The target was sulfurtransferase complex subunit TusC from the Asgard group, possibly just one domain of it.

Target sequence: MENYEKQVVICLIQPPIGTLFPVEGLRMTVALSGDMEPVTVAMDDGVYAFLKGCDRTMYQEHFNFIKEIDLEILVDKRALDERGLTADDLIEGVEVKEHEEIHKLLSSVDVVIPF

Starting binder: MNKEFFQDFIKLIQALSADSAVDFFQVMLDFLSLTLKQGVKNENFVDNARFFIEQIDEILDNRKHLSEEQKEQLRDIRDGMEYQIKIYIKLFGH

This is the structural model for those sequences.
Amino acid sequence: MENYEKQVVICLIQPPIGTLFPVEGLRMTVALSGDMEPVTVAMDDGVYAFLKGCDRTMYQEHFNFIKEIDLEILVDKRALDERGLTADDLIEGVEVKEHEEIHKLLSSVDVVIPF
Amino acid sequence: MNKEFFQDFIKLIQALSADSAVDFFQVMLDFLSLTLKQGVKNENFVDNARFFIEQIDEILDNRKHLSEEQKEQLRDIRDGMEYQIKIYIKLFGH
Repeated sequence: MENYEKQVVICLIQPPIGTLFPVEGLRMTVALSGDMEPVTVAMDDGVYAFLKGCDRTMYQEHFNFIKEIDLEILVDKRALDERGLTADDLIEGVEVKEHEEIHKLLSSVDVVIPF
Repeated sequence: MNKEFFQDFIKLIQALSADSAVDFFQVMLDFLSLTLKQGVKNENFVDNARFFIEQIDEILDNRKHLSEEQKEQLRDIRDGMEYQIKIYIKLFGH
């Protein structure tokens, strides 16, 4: 148990196309993993970072490390629904959650860092 | 980012080991750089960058057990953030 628990969410909200924001988001998850257990959440256009067929070369190693140390990566179902996507469109290693559950998580943690 | 974000960011930064803090600020510098490359005006850009610079200065002034390499990294990152502010102001007039 942490004395005062520091809960942090890294929130991917921008797409991987034309930008490298998901790279920086996952780099932050890795950076904080030495001292805490950050949760990564993809919502809005951030969900595109984990689509099958997306080129993940720039952040594949960060993703692999995050999964190797058993950190969570959550994907907002509302964001998928709004874009005509389903869980079947996502790579393995991420977990789709209802938007209400995502919202509750974001409201409960100490820090949310958007990318 | 909203205003509550800054109140809790200080606590997060204070909890980080020296290595994690260097990595944290390097990612934040790279994030600021990407934001400028987008060419999108962001009203909070300068305030956010200045906040991070202030936190780096606090670490450099007060944190014990920083290696010379870690200090140099933090100073380089700090200088990078000052440069990003300068570029932002030239592009958008702040």

All structures and binding outcomes described here were predicted by computer, and none was measured.

The first trial was F5Y/S20T, and predicted binding improved. In the binder's first helix, F5 had only grazed target V112, whereas tyrosine lay against V111 and hydrogen-bonded to the V112 backbone. In the second helix, threonine gave up the serine's hydrogen bond to the backbone of target A31, kept the one to D35, and settled against L32 and D35. Both new side chains combine a hydroxyl with nonpolar bulk, which plausibly suited spots where hydrophobic and polar groups meet. Either could have supplied the gain, and the pair became the working design.

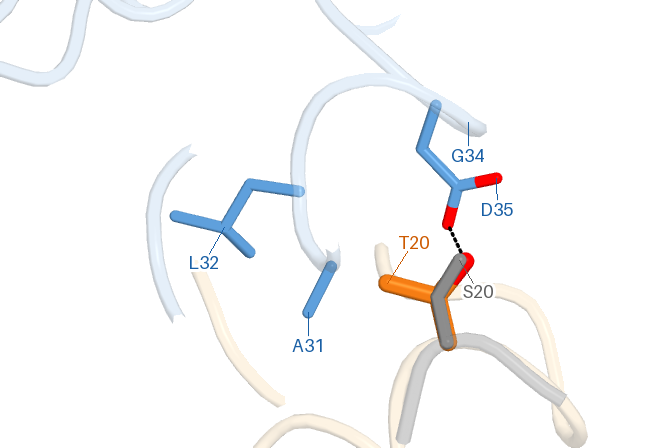
S20T beside target A31, L32, G34 and D35, with the old side chain in gray, the new one in orange and target residues in blue. Dashes in these pictures mark polar contacts in a single prediction; the discussion ignores those that don't recur across predictions.

Y5D/L12N was, in a phrase, far worse for predicted binding. Aspartate lost the tyrosine's hold on target V111 and V112 and merely brushed D110, another acid. Binder L12 had rested on target V8, M36 and V111, but asparagine managed only a glancing contact with K6. The likely problem was that the first helix now offered small polar groups to a hydrophobic patch. Both substitutions were dropped.

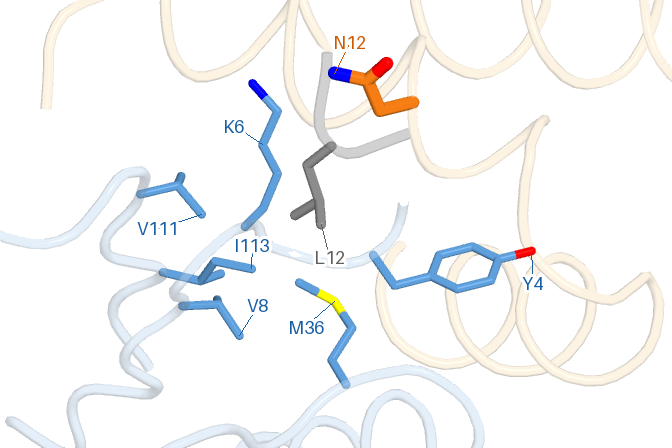
L12N with target K6, V8, M36 and V111.

With V27F/F31K, the binder was predicted to rank far below the working design, and the pair was discarded. Binder V27 had fitted among target E24, R27, M28 and F115; the larger phenylalanine reached A31 but left E24 and F115. One helical turn along, lysine stayed on target F115 and hydrogen-bonded to the P114 backbone, but lost F21. The salt bridge from binder D30 to target R27 also disappeared. Too much bulk at 27, a charge beside aromatic rings at 31, or both could have unsettled this helix.

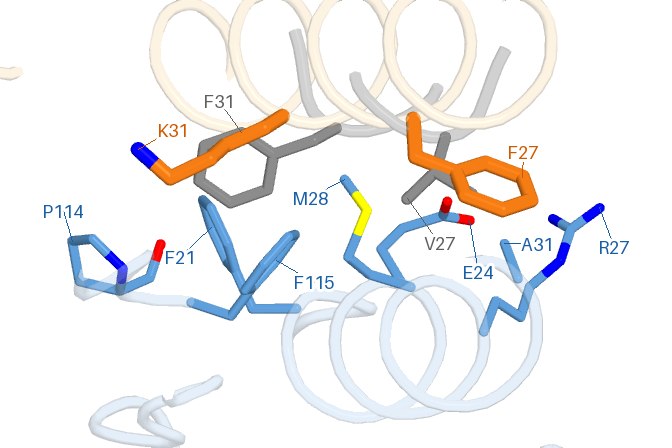
V27F/F31K among target F21, E24, R27, M28, A31, P114 and F115.

As for T20N/Q38A, predicted binding suffered badly, and neither was kept. Asparagine still hydrogen-bonded to target D35 but lacked threonine's contact with L32. Farther along the second helix, alanine retained the glutamine's contact with target F21 and lost T19. The hydrogen bond to D35 was evidently not enough to protect the design, although these modest contact changes did not fully explain so large a fall.

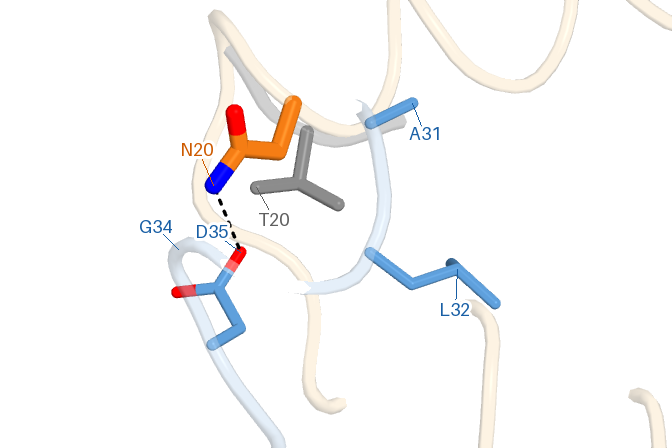
T20N near target A31, L32, G34 and D35.

In a word, V27I/L34Q was neutral in the prediction, so the working design stood. Isoleucine, branched like valine and only one carbon larger, met the same target residues: E24, R27, M28 and F115. Glutamine lay against target L20 and F21 as leucine had. Its methylene groups presumably provided enough nonpolar surface for that site.

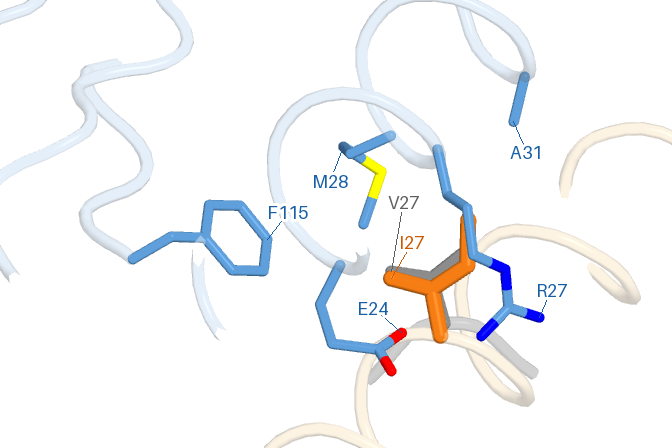
V27I with target E24, R27, M28, A31 and F115.

F9Y/Q38I put the binder about level with the working design in predicted binding and was not adopted. Tyrosine at 9 covered target V111 and I113 just as phenylalanine had, while isoleucine at 38 kept F21 and lost T19. Binder Y5 also lost its hydrogen bond to the target V112 backbone. Neither that bond nor the T19 contact therefore seemed indispensable, which cast some suspicion on T20N in the earlier fall.

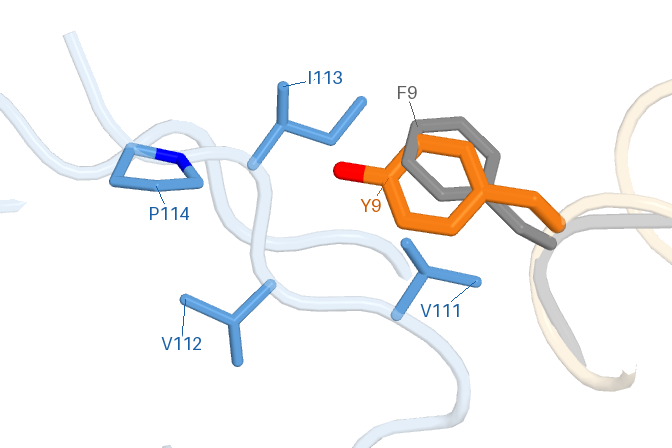
F9Y beside target V111, V112, I113 and P114.

When it came to L12M/L34I, predicted binding was essentially unaffected. Methionine preserved the leucine's contacts with target V8, M36 and V111, and isoleucine at 34 added target E24 to L20 and F21. Both exchanged one hydrophobic side chain for another of similar size, which probably explained the tolerance. The working design kept its leucines.

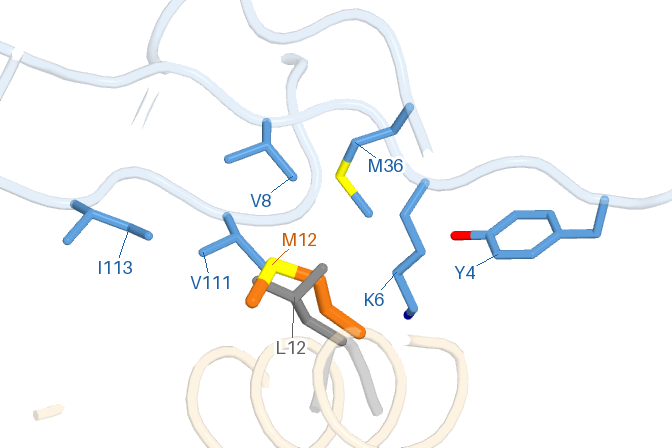
L12M with target V8, M36, V111 and I113.

The computed verdict on A15L/D30N was neutral, and the pair was left behind. Binder A15, in the first helix, had made no steady target contact, and leucine only skimmed D35. Binder D30 had been in a mixed position, forming a salt bridge with target R27 while sitting near the negative charge of E24. Asparagine gave up the bridge and hydrogen-bonded to E24 instead, so the lost attraction may have been offset by the new bond and the relief of repulsion.

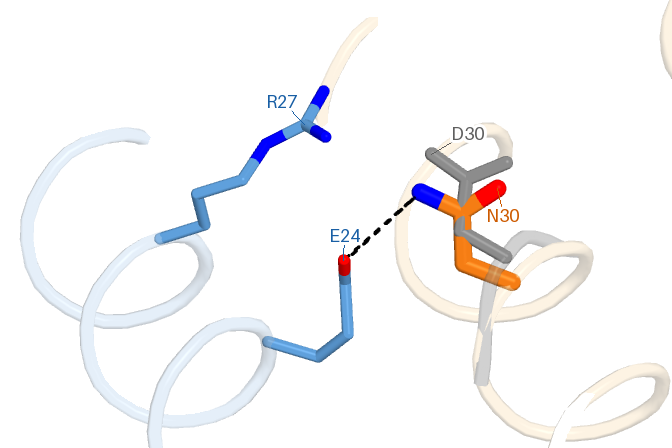
D30N near target E24 and R27.

With F9L/T35K, the binder was expected to rank above the working design. Leucine actually made less contact than F9, losing target I113 and only brushing V111. In the second helix, however, T35 had scarcely reached target F21, and lysine now lay against it, while binder L34 picked up E24. A lysine's long aliphatic stem can cover an aromatic ring while leaving its charge in water. That made T35K the easier gain to rationalize, but it was never tested alone. Both substitutions joined Y5 and T20 in the working design.

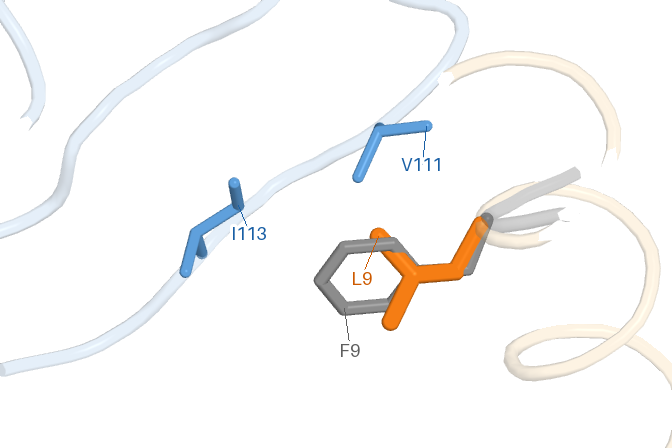
F9L beside target V111 and I113.

For D8Q/E68K, predicted binding hardly moved, and neither was retained. Glutamine in the first helix skirted target D110 and V111 as aspartate had, so removing a negative charge near D110 brought no evident benefit. Position 68, in the binder's fourth helix, had no steady target contact with either charge. Both sites seemed too peripheral to matter much.

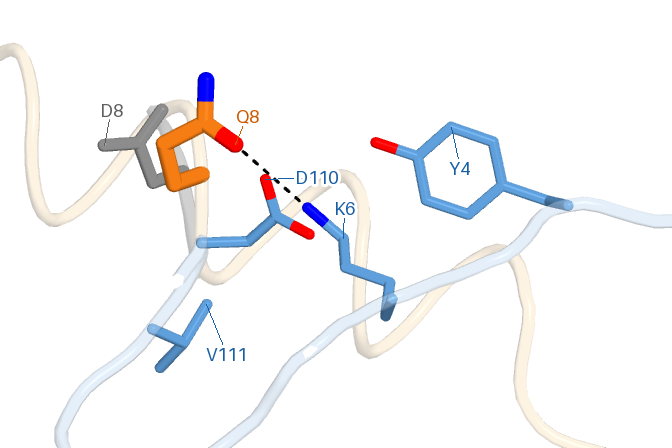
D8Q near target Y4, K6, D110 and V111.

Summed up in a word, L9K/K35R was worse in the prediction, and it was set aside. Arginine kept the lysine's contact with target F21. Lysine at 9 made only faint contact with target V111 and V112, and nearby binder Y5 lost both its packing against V111 and its hydrogen bond to V112. I would suspect that a charge beside this hydrophobic strand disturbed the tyrosine, though the arginine could not be cleared.

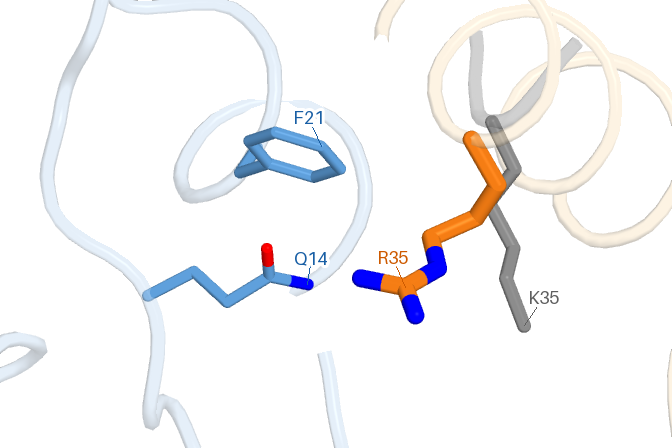
K35R with target Q14 and F21.

L34H/K37E left the binder ranked alongside the working design in the prediction and was not carried forward. Histidine kept the contacts with target L20, F21 and E24 and added a hydrogen bond to E24, to no net advantage. Like glutamine before it, it suggested that 34 could be polar if it still reached across this surface. Binder position 37 stayed clear of the target both before and after its charge was reversed.

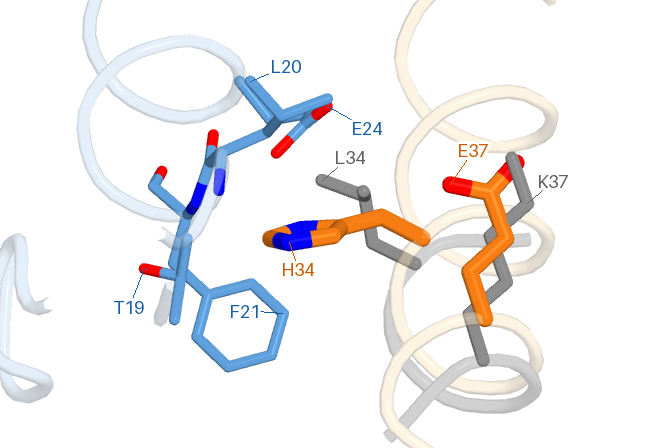
L34H/K37E with target T19, L20, F21 and E24.

On the matter of F31Y/S67T, predicted binding was about the same. Tyrosine preserved the aromatic contacts with target F21 and F115, so the extra hydroxyl was apparently accommodated. Position 67, in a binder loop, made no steady contact as serine or threonine. Binder Q38 gained a hydrogen bond to target Q14 and L34 slipped off E24, but the working design remained unchanged.

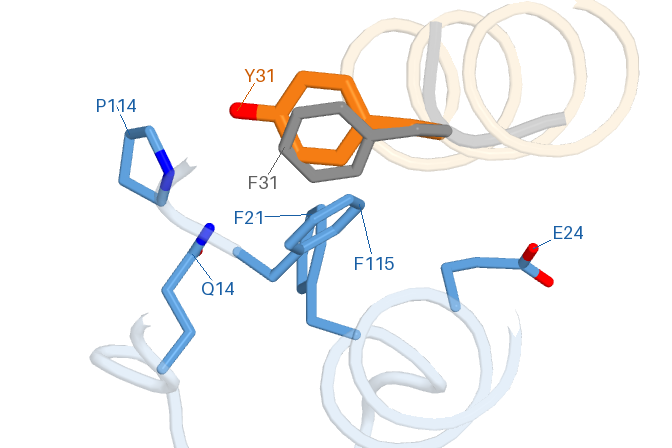
F31Y among target Q14, F21, E24, P114 and F115.

Neutral was also the word for D8N/L12F in the prediction, and the pair was passed over. Asparagine remained at the fringe of target D110 and V111. Phenylalanine at 12 kept target V8, M36 and V111 and extended to L32, but binder L16 lost its own contact with L32. The patch seemed to have room for a ring, though the extra reach may simply have replaced a neighbor's contribution.

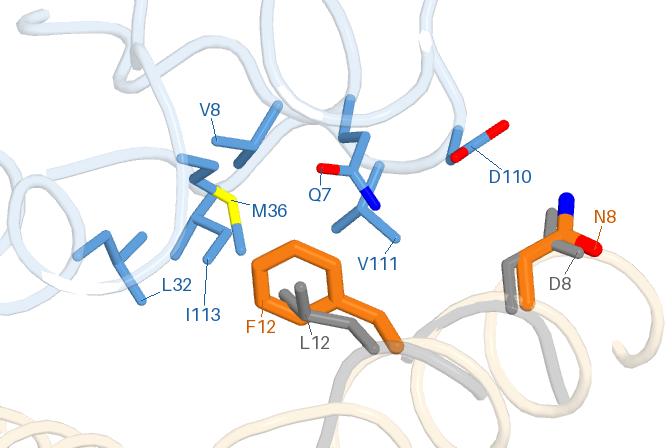
L12F/D8N with target V8, L32, M36, D110 and V111.

With V27I/F31A, the binder's predicted standing matched that of the working design, which was kept. Isoleucine again reproduced the valine's contacts, while alanine remained against target F115 and lost F21. At least alongside I27, then, the ring at 31 was dispensable. Since F31K had also lost F21, that missing contact was unlikely to explain the V27F/F31K result by itself; the lysine or the bulk at 27 looked more probable.

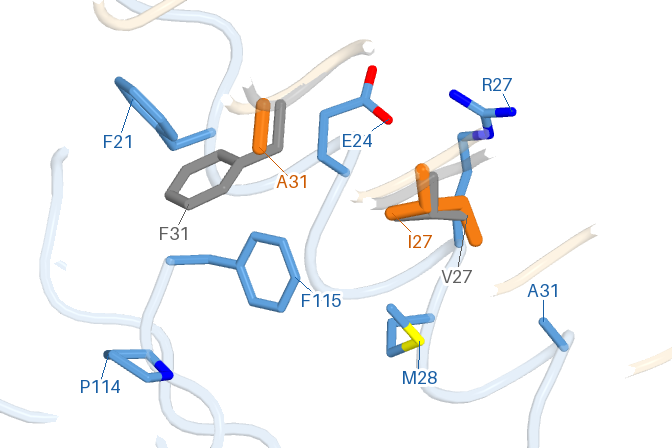
V27I/F31A among target F21, E24, R27, M28 and F115.

As for V27K/L34S, predicted binding suffered, and both were dropped. Lysine at 27 stayed against target R27 and M28 but lost E24 and F115, and it brought a positive charge close to the target's arginine. Serine at 34 was too short to do more than graze target L20, F21 and E24. Binder M28 also came away from target F115. Repulsion and thinner packing were both reasonable explanations, and this trial could not separate them.

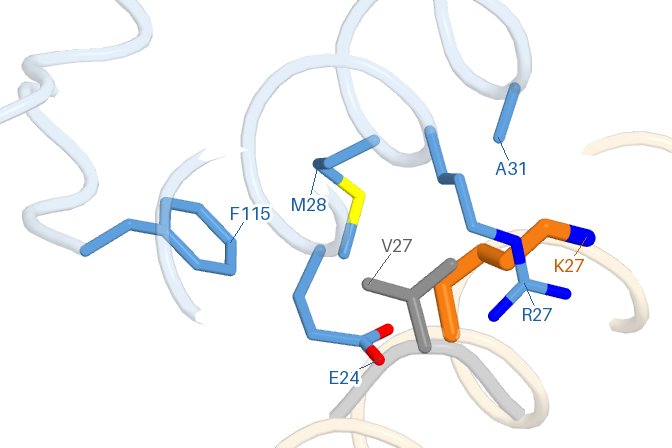
V27K with target E24, R27, M28, A31 and F115.

F24N/K35E came down to far worse predicted binding and was not kept. In the second helix, binder F24 had rested on target M28, and K35 on target F21. After the substitutions the binder could not be placed reliably, so there were no new contacts to interpret. Replacing a hydrophobic ring with an amide could have been costly, as could putting a carboxylate beside the target's aromatic ring.

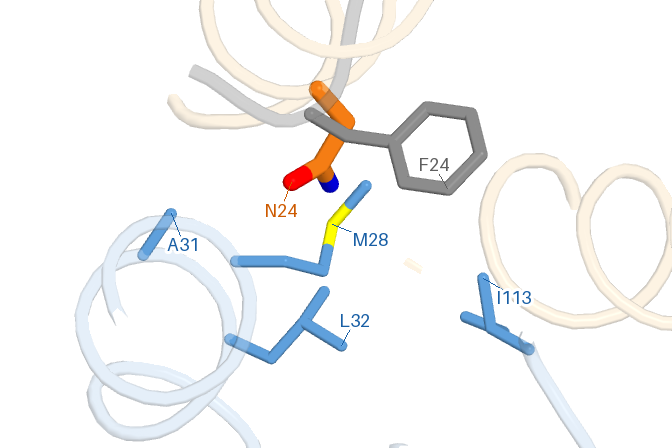
F24N with target M28, A31, L32 and I113.

With S17K/V27I, the binder was predicted to rank about even with the working design, and the pair was not adopted. Binder S17, in the loop between the first two helices, had hydrogen-bonded to target D35 through both backbone and side chain. Lysine kept the backbone bond and lay along D35 without forming a salt bridge, suggesting that the serine hydroxyl was replaceable. Isoleucine at 27 once more behaved like valine.

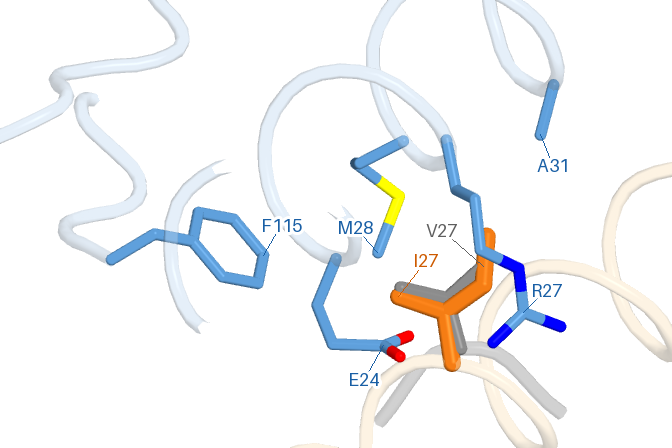
V27I beside target E24, R27, M28, A31 and F115.

The best design overall was thus the one from the ninth trial, carrying F5Y/F9L/S20T/T35K. It was predicted to bind far better than the starting binder, with a confidently modelled interface.

Final binder: MNKEYFQDLIKLIQALSADTAVDFFQVMLDFLSLKLKQGVKNENFVDNARFFIEQIDEILDNRKHLSEEQKEQLRDIRDGMEYQIKIYIKLFGH

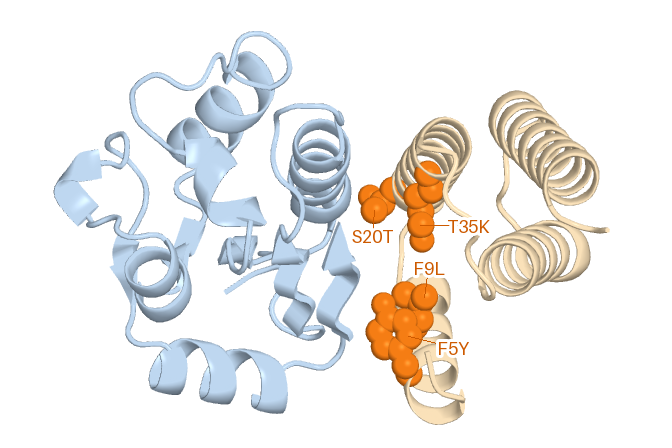
The whole final complex, with the target in pale blue, the binder in pale orange and side chains that differ from the start as orange spheres.

Taken together, the predictions favored a largely hydrophobic interface with a few polar anchors, although paired substitutions left individual contributions uncertain. On the binder's first helix, they favored tyrosine at 5 against target V111 and V112, and leucine, methionine or phenylalanine at 12 over V8, M36 and V111. Position 9 did well as leucine and tolerated an aromatic ring. Target D35 was held by the backbone of binder 17 and by threonine at 20, which also reached L32.

Along the second helix, the predictions favored keeping F24 against target M28, with valine or isoleucine at 27 between target E24, R27, M28 and F115. Position 31 accepted phenylalanine, tyrosine or, alongside I27, alanine, and 30 accepted aspartate or asparagine. Around target L20 and F21, the favored arrangement was a side chain of roughly leucine's size at 34, polar or not, with lysine at 35. The changes to avoid, each seen only as part of a poorer pair, were small polar residues at 5, 12, 24 or 34, lysine at 9, 27 or 31, phenylalanine at 27, asparagine at 20, glutamate or arginine at 35, and alanine at 38.